The target is a protein-tyrosine-phosphatase from Agrococcus.

Target sequence: MPEPSPPRDADASGDDAVFRILTVCSGNLCRSPLAEQLLRARLSSPEWRDLAAVEVASAGTVARDGEPMDARAAGEADRLGLRDAGVHRTRRLRAEHVERADLVVAMAQEHRAACARLVPSATRRTFTLPELAAILTSLARADAPPLEQATGAGGAARLRAVVSAAGVERGMMPPWQGDELDIADPFRRGRLAHRRTARAVDGHVAVVAERLRELAQRR

Starting nanobody, numbered sequentially along the chain: EVQLVESGGGLVQAGGSLRLSCAASGFTFSINNMYWYRQAPGKEREWVAAINIGGNTFYADSVKGRFTISRDNSKNTVYLQMNSLKPEDTAVYYCNVYDQLSTEPDGRYWGQGTQVTVSS

The two are predicted to dock like this:
């Protein structure tokens, strides 16, 4: 049997059943695993049964492979009802991760930039989490024009169309201020910093999940 | 080491049924989607069905209404119930996972497959 790895990502991305999300931070210890687990939980809910099987993974721009999730961050995941914090293992961000993703969700602007440096063609599908929440909310306005080419397409293709539209909408967004695009790094900080970061991640993930579903189902 | 072991294939007459199983080990089953693919002689491997961690199921058009994918997280096993089988369903059926914790560059693993043969 020849090696069973999939064909190039184009063949995998042409599979109408699967939509792939990658979350990215520095160490893959705190922010990106929390976003990963929250996205995985929300996008696997019954409301998503008519869309796509969503795969969610995470990586860190300077991560070491194989470390467990930060203990305080794992505590926040547990508080939020997530059951997968204990199985998380860190991994270093690689170009292959970015290439396979239909959507890259960075925790901060530096992580977004790192993904774009690794895979320049992914720039249009790479956003920070707060940025993406804002862009998708803008696209979901009642007076927005319909998205192109969603009619009759399978759920994964509709989600890719939403991501493409998000890339275009970015240029029309109002100017950002300061660190509005960033999720604060709680690493080596106390419980309150971790709680604030977890609340921010959870809130933005909830918006992203709802807007992706709404926009992909819009006729 | 990730291992996927398919079973349940065999010879069946058109209109019959088979149930395939895939026993999984070496990765965290409960957090990964599971997939079935098939490959007919002389053709490329094609996707058949998917099940996510929440139990939502997805099917290729050619099998909708006839095949049912399911999973049992307590047994680390994914199933494919195949009803109303047609000669066109003749293929080697493969279980598949993309495991985020893999040490391999692409993180995608295949079983060795189980043969399904549907006679007219």
């Amino acid at each position: 049997m020849p090696e069973p790895s999939p064909p190039r990502d184009a063949d995998a991305s042409g599979d109408d059943a699967v939509f792939r999300i990658l979350t990215v931070c520095s160490g893959n210890l705190c922010r990106s695993p929390l976003a990963e687990q929250l996205l995985r939980a929300r996008l696997s809910s019954p409301e998503w049964r008519d869309l796509a099987a969503v795969e969610v993974a995470s990586a860190g721009t300077v991560a070491r492979d194989g470390e467990p999730m930060d203990a305080r961050a794992a505590g926040e995941a547990d508080r939020l009802g997530l059951r997968d914090a204990g199985v998380h293992r860190t991994r270093r961000l690689r170009a292959e991760h970015v290439e396979r993703a239909d959507l890259v969700v960075a925790m901060a602007q530096e992580h977004r930039a790192a993904c774009a440096r690794l895979v320049p063609s992914a720039t249009r599908r790479t956003f920070t989490l707060p940025e993406l929440a804002a862009i998708l909310t803008s696209l979901a306005r009642a007076d927005a024009p319909p998205l192109e080419q969603a009619t009759g397409a399978g759920g994964a293709a509709r989600l890719r169309a939403v991501v493409s539209a998000a890339g275009v909408e970015r240029g029309m967004m109002p100017p950002w201020q300061g660190d509005e695009l960033d999720i604060a790094d709680p690493f080596r900080r106390g419980r309150l910093a971790h709680r604030r970061t977890a609340r921010a991640v959870d809130g933005h993930v909830a918006v992203v999940a709802e807007r992706l579903r709404e926009l992909a189902q819009r006729r | 080491e990730v291992q996927l072991v398919e079973s349940g294939g065999g010879l069946v007459q058109a209109g019959g049924s088979l149930r395939l199983s895939c026993a999984a080990s070496g990765f965290t089953f409960s957090i990964n989607n599971m997939y079935w693919y098939r490959q007919a002689p002389g053709k490329e491997r094609e996707w058949v069905a998917a099940i996510n961690i929440g139990g939502n199921t997805f099917y290729a058009d050619s099998v909708k209404g006839r095949f049912t994918i399911s999973r049992d997280n307590s047994k680390n096993t994914v199933y494919l119930q195949m009803n109303s089988l047609k000669p066109e369903d003749t293929a080697v059926y493969y279980c598949n996972v993309y495991d985020q914790l893999s040490t391999e560059p692409d993180g995608r693993y295949w079983g060795q497959g189980t043969q399904v043969t549907v006679s007219s």

All structures and binding outcomes described here are computational estimates, and none has been measured.

In the first step, T103L in the binder's CDR3 is a predicted gain for binding. T103 has no steady partner, whereas L103 lies against target loop residues D65 and R91. Leucine probably offers enough nonpolar reach to meet the hydrocarbon portions of these charged side chains. Elsewhere, binder P105 meets target R94, while binder T28 and I31 lose contact with target V87. The edit is kept, and this design becomes the incumbent, the best so far.

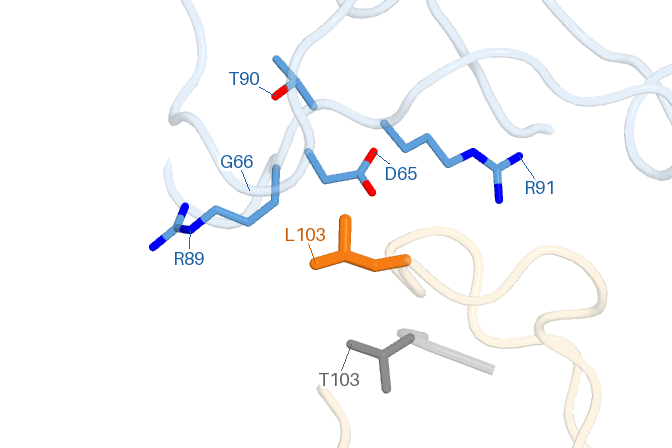
T103L beside target D65 and R91, with the old side chain in gray, the new one in orange and target residues in blue. Here and below, any dashes link polar atoms that lie close in one sampled model; the text follows the consensus of the predictions, so the two can differ.

Following I53P in CDR2 and Q100S in CDR3, the modelled complex shows greatly improved binding. P53 retains the isoleucine's contact with target R40 but not with S44. Q100 hydrogen-bonds to target R40 and touches V56; the smaller S100 instead rests on target A57 and forms a backbone hydrogen bond with R91. Binder I31 now packs against target R40 and bonds to it through the backbone, although binder D106 loses its salt bridge to target R100. This step alone cannot divide the credit, and both edits are carried forward.

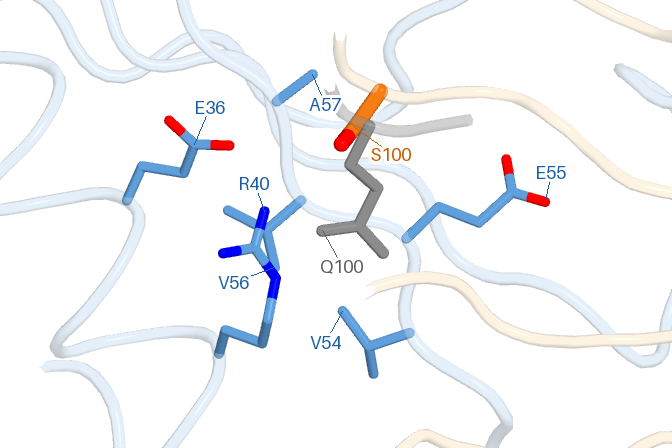
Q100S with target R40, V56 and A57.

The binder bearing F58Y in CDR2 is predicted to engage the target far less tightly than the incumbent does. Both rings lie against target R49, L51, A52 and A53, and the tyrosine adds hydrogen bonds to the backbone of target W48 and A52. The contacts therefore do not explain the loss. Possibly a polar group here costs more to strip of water than its bonds repay. F58 stays.

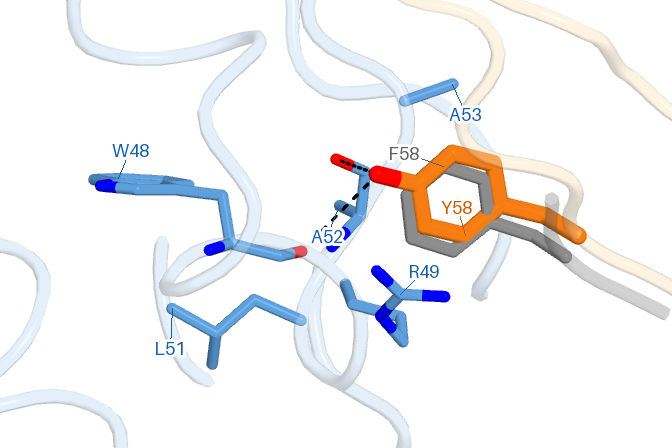
F58Y among target W48, R49, L51, A52 and A53.

Here G54S and T57V, both in CDR2, are examined. Computed binding is diminished by the pair. G54 only grazes target S44, while the serine hydrogen-bonds to its backbone; binder position 57 hardly reaches target R49 with either side chain. Farther off, binder R45 gains a bond to the backbone of target R8, and binder Y98 loses its bond to target R91. That loss may outweigh the additions, but neither edit can be blamed separately, and both are dropped.

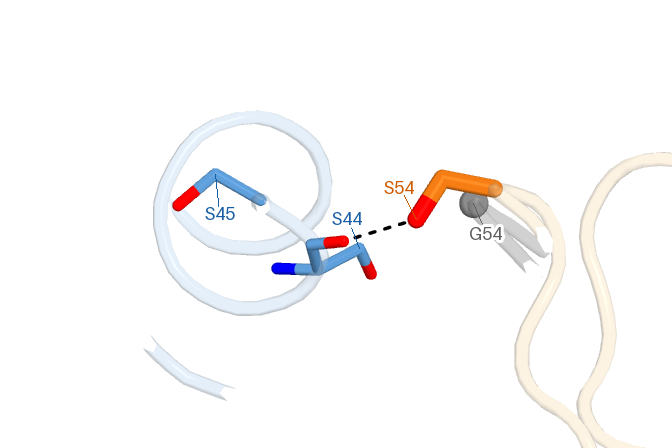
G54S next to target S44 and S45.

If the binder is given F58E, it is expected to bind the target much worse. Glutamate touches target A17 and A53 but gives up the ring's contacts with R49, L51 and A52. The hydrogen bonds from binder N56 to target S44 and from binder Y98 to target R91 also disappear. Taken with F58Y, this suggests that the patch prefers a wholly nonpolar ring. The incumbent stands.

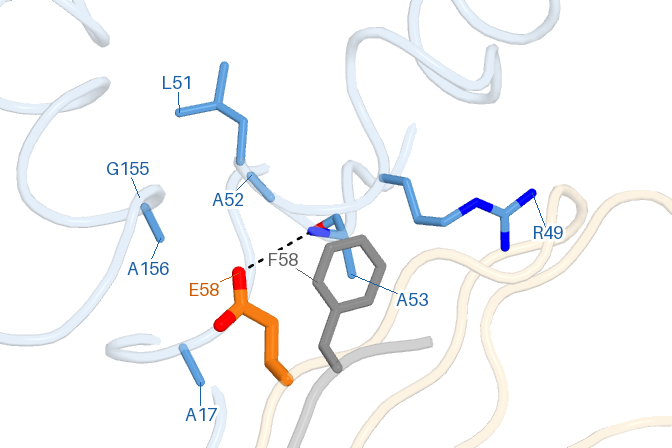
F58E with target A17, R49, L51, A52 and A53.

The pairing of I31L in CDR1 with P105S in CDR3 is a large predicted loss for binding. L31 still touches target D84 and V87, but it lacks the isoleucine's packing and backbone hydrogen bond with target R40. Binder position 105 contacts target E96 as either proline or serine, and binder Y98 again loses its bond to target R91. Release of R40 is a plausible cause, as is a looser CDR3 without its proline. Neither edit is retained.

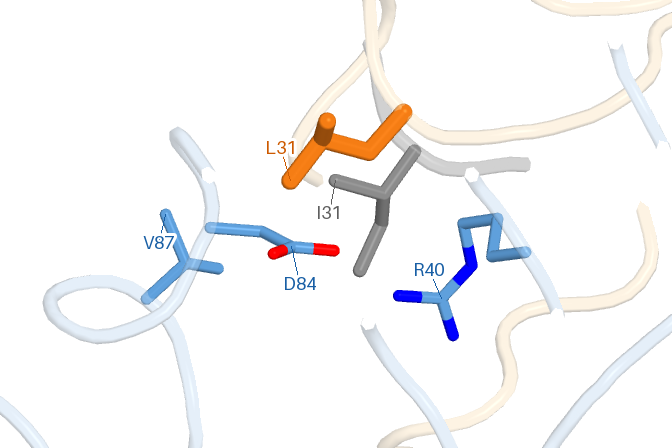
I31L with target R40, D84 and V87.

Following N56E in CDR2, the complex shows severely impaired binding in the prediction. N56 hydrogen-bonds to the backbone of target S44 and S45 and leans on R49. The variant cannot be placed reliably on the target, so its contacts are unknown. An amide can donate hydrogen bonds to backbone carbonyls, which the longer, negatively charged glutamate cannot, and this may account for the result. N56 remains.

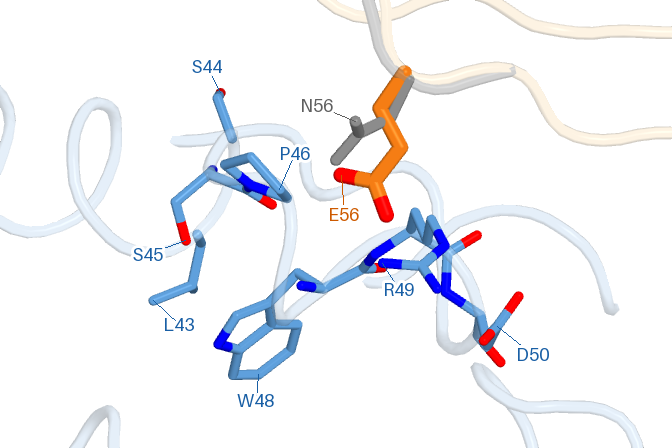
N56E, laid onto the earlier design's pose, near target S44, S45 and R49.

With L103Y in CDR3, the binder is modelled as engaging the target less tightly than the incumbent does. Tyrosine preserves the contacts with target D65 and R91, and it also touches target G66 and bonds to its backbone. Nothing in these added contacts accounts for the decline, though the site may suit a medium aliphatic side chain better than a polar-tipped ring. Leucine is retained.

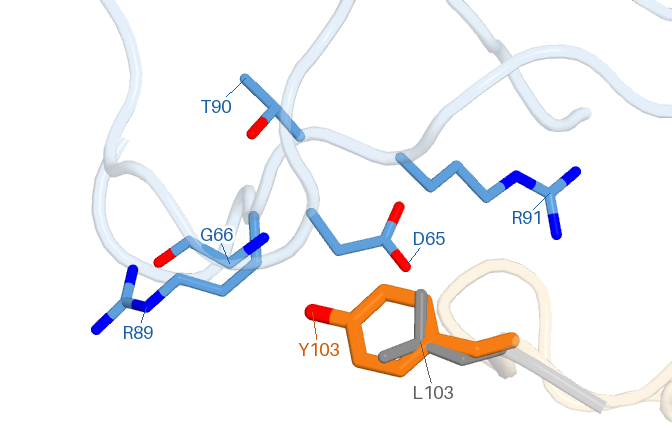
L103Y beside target D65, G66 and R91.

The next step examines P53E in CDR2. Predicted binding is sharply diminished by it. P53 sits against target R40, and a glutamate might seem a natural partner for that arginine, yet no dependable bound arrangement emerges. Because both isoleucine and proline are accommodated here, the position seems to call for nonpolar packing. The edit is discarded.

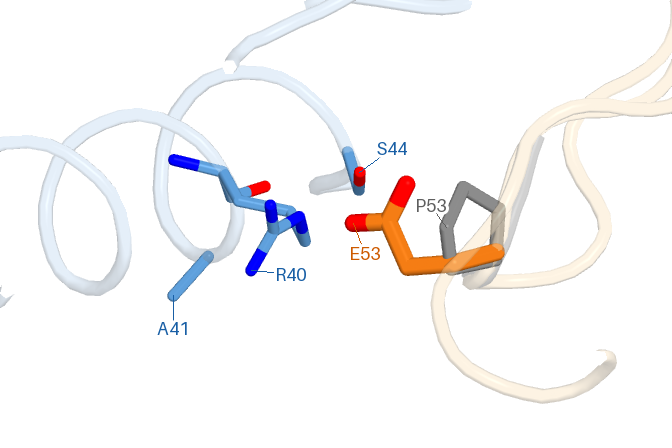
P53E, superimposed on the earlier design's pose, near target R40, A41 and S44.

Given T28I in CDR1, the binder is expected to bind the target about as well as before. Threonine and isoleucine both touch target V87, and the more hydrophobic side chain finds no further partner. The contact appears indifferent to which of these branched residues supplies it, and the incumbent keeps T28.

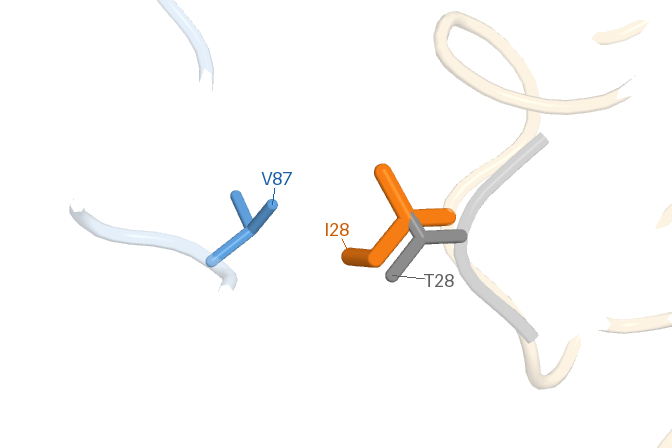
T28I next to target V87.

N33T in CDR1 is a gain for computed binding. Both residues hydrogen-bond to the backbone of V54, in a target strand, so the visible differences lie elsewhere. Binder N52 leaves target S44, settles against A53 and gains a bond to the backbone of A52, while binder framework residue W47 reaches target G14. The compact threonine may let its neighbours seat better while preserving the strand contact. This design becomes the incumbent.

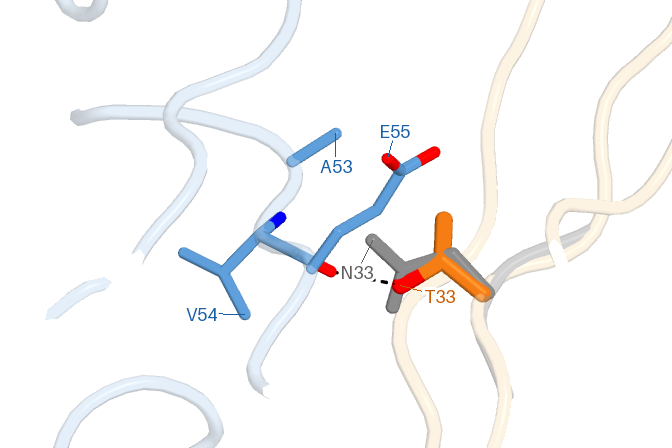
N33T alongside target A53, V54 and E55.

Following N52L in CDR2 and L101W in CDR3, predicted binding is greatly impaired. In the incumbent, N52 bonds to the backbone of target A52 and V54 and touches A53, whereas L101 only brushes target V87, H88, R89 and R91. The variant yields no trustworthy placement. Leucine cannot make the amide's hydrogen bonds, and tryptophan adds considerable bulk, but their effects cannot be separated. Both edits are set aside.

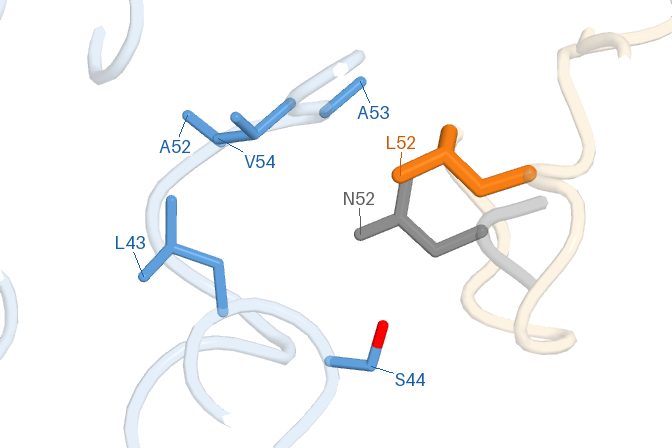
N52L with target S44, A52, A53 and V54.

The binder bearing N52M is predicted to engage the target about as tightly as the incumbent does. Methionine replaces the asparagine's hydrogen bonds with packing against target S44, A53 and V54, while binder W47, P53 and F58 lose contact with target G14, R40 and L51, respectively. The bonds thus seem replaceable, so the preceding loss more likely reflects leucine's branched shape, the tryptophan, or both. N52 stays.

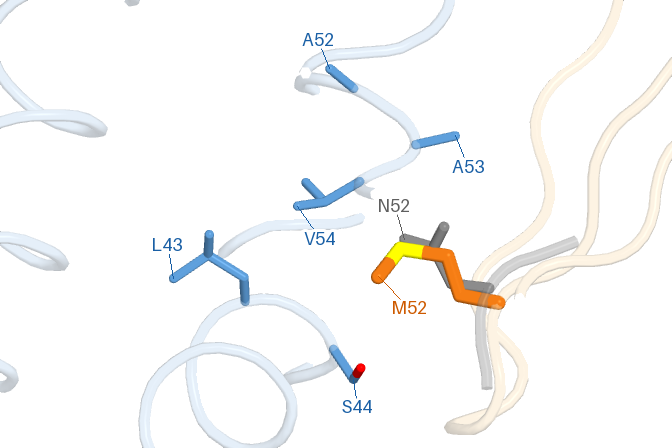
N52M with target S44, A52, A53 and V54.

Here P53I, a return to the starting residue, is examined. Modelled binding is essentially unaffected. Isoleucine keeps the contact with target R40 and regains S44, while binder S100 loses its backbone bond with target R91. This points to Q100S as the main source of the earlier joint gain, with the caution that the binder has since acquired T33. The incumbent keeps P53.

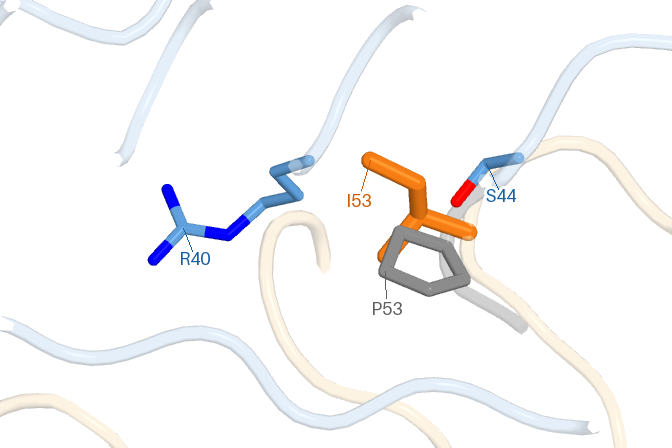
P53I beside target R40 and S44.

If the binder is given T33M in CDR1, it is predicted to bind far worse. Methionine lies against target A53 and V54 but forfeits the hydrogen bond to the V54 backbone that both asparagine and threonine make. Binder N52 also shifts toward target S44, losing its hold on target A52, A53 and V54. Position 33 apparently needs a short polar side chain, and the edit is rejected.

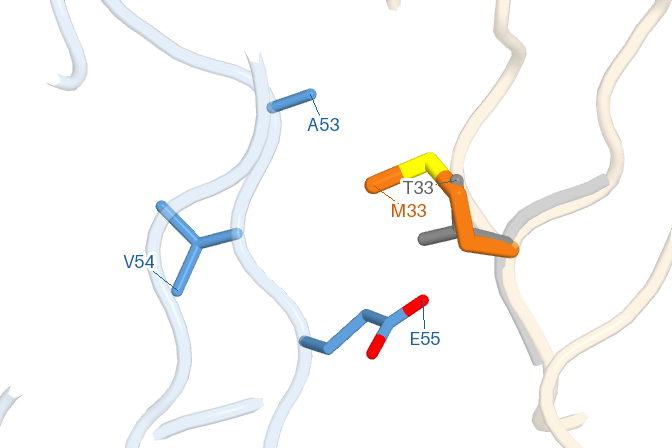
T33M alongside target A53, V54 and E55.

The best design overall carries N33T, I53P, Q100S and T103L. It is predicted to bind far better than the starting nanobody, and its interface is modelled with confidence.

Final sequence: EVQLVESGGGLVQAGGSLRLSCAASGFTFSINTMYWYRQAPGKEREWVAAINPGGNTFYADSVKGRFTISRDNSKNTVYLQMNSLKPEDTAVYYCNVYDSLSLEPDGRYWGQGTQVTVSS

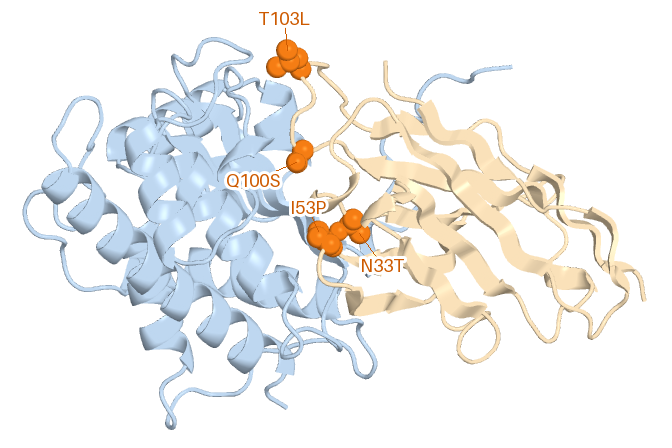
The whole final complex, with the target in pale blue, the binder in pale orange and the side chains that differ from the start as orange spheres.

The predictions favor a binder that meets the target's backbone, along the stretch from S44 to V54, with short, neutral polar side chains: threonine at binder position 33 and asparagine at 56. Asparagine at 52 does similar work, although methionine serves about as well. Nonpolar packing is favored around these bonds, with binder F58 against target R49 and L51 to A53, and proline or isoleucine at binder position 53 against target R40. In CDR3, leucine is the preferred residue at 103, against target D65 and R91. Less direct evidence supports a small serine at binder position 100, isoleucine at 31, and preserving the bond from binder Y98 to target R91. Binder position 28 accepts either threonine or isoleucine.

The predictions disfavor glutamate at binder positions 53, 56 and 58, methionine at 33, and tyrosine at 58 or 103. They also caution against judging an edit by its new hydrogen bonds, since several variants add bonds to the target's backbone and are still computed to bind less well.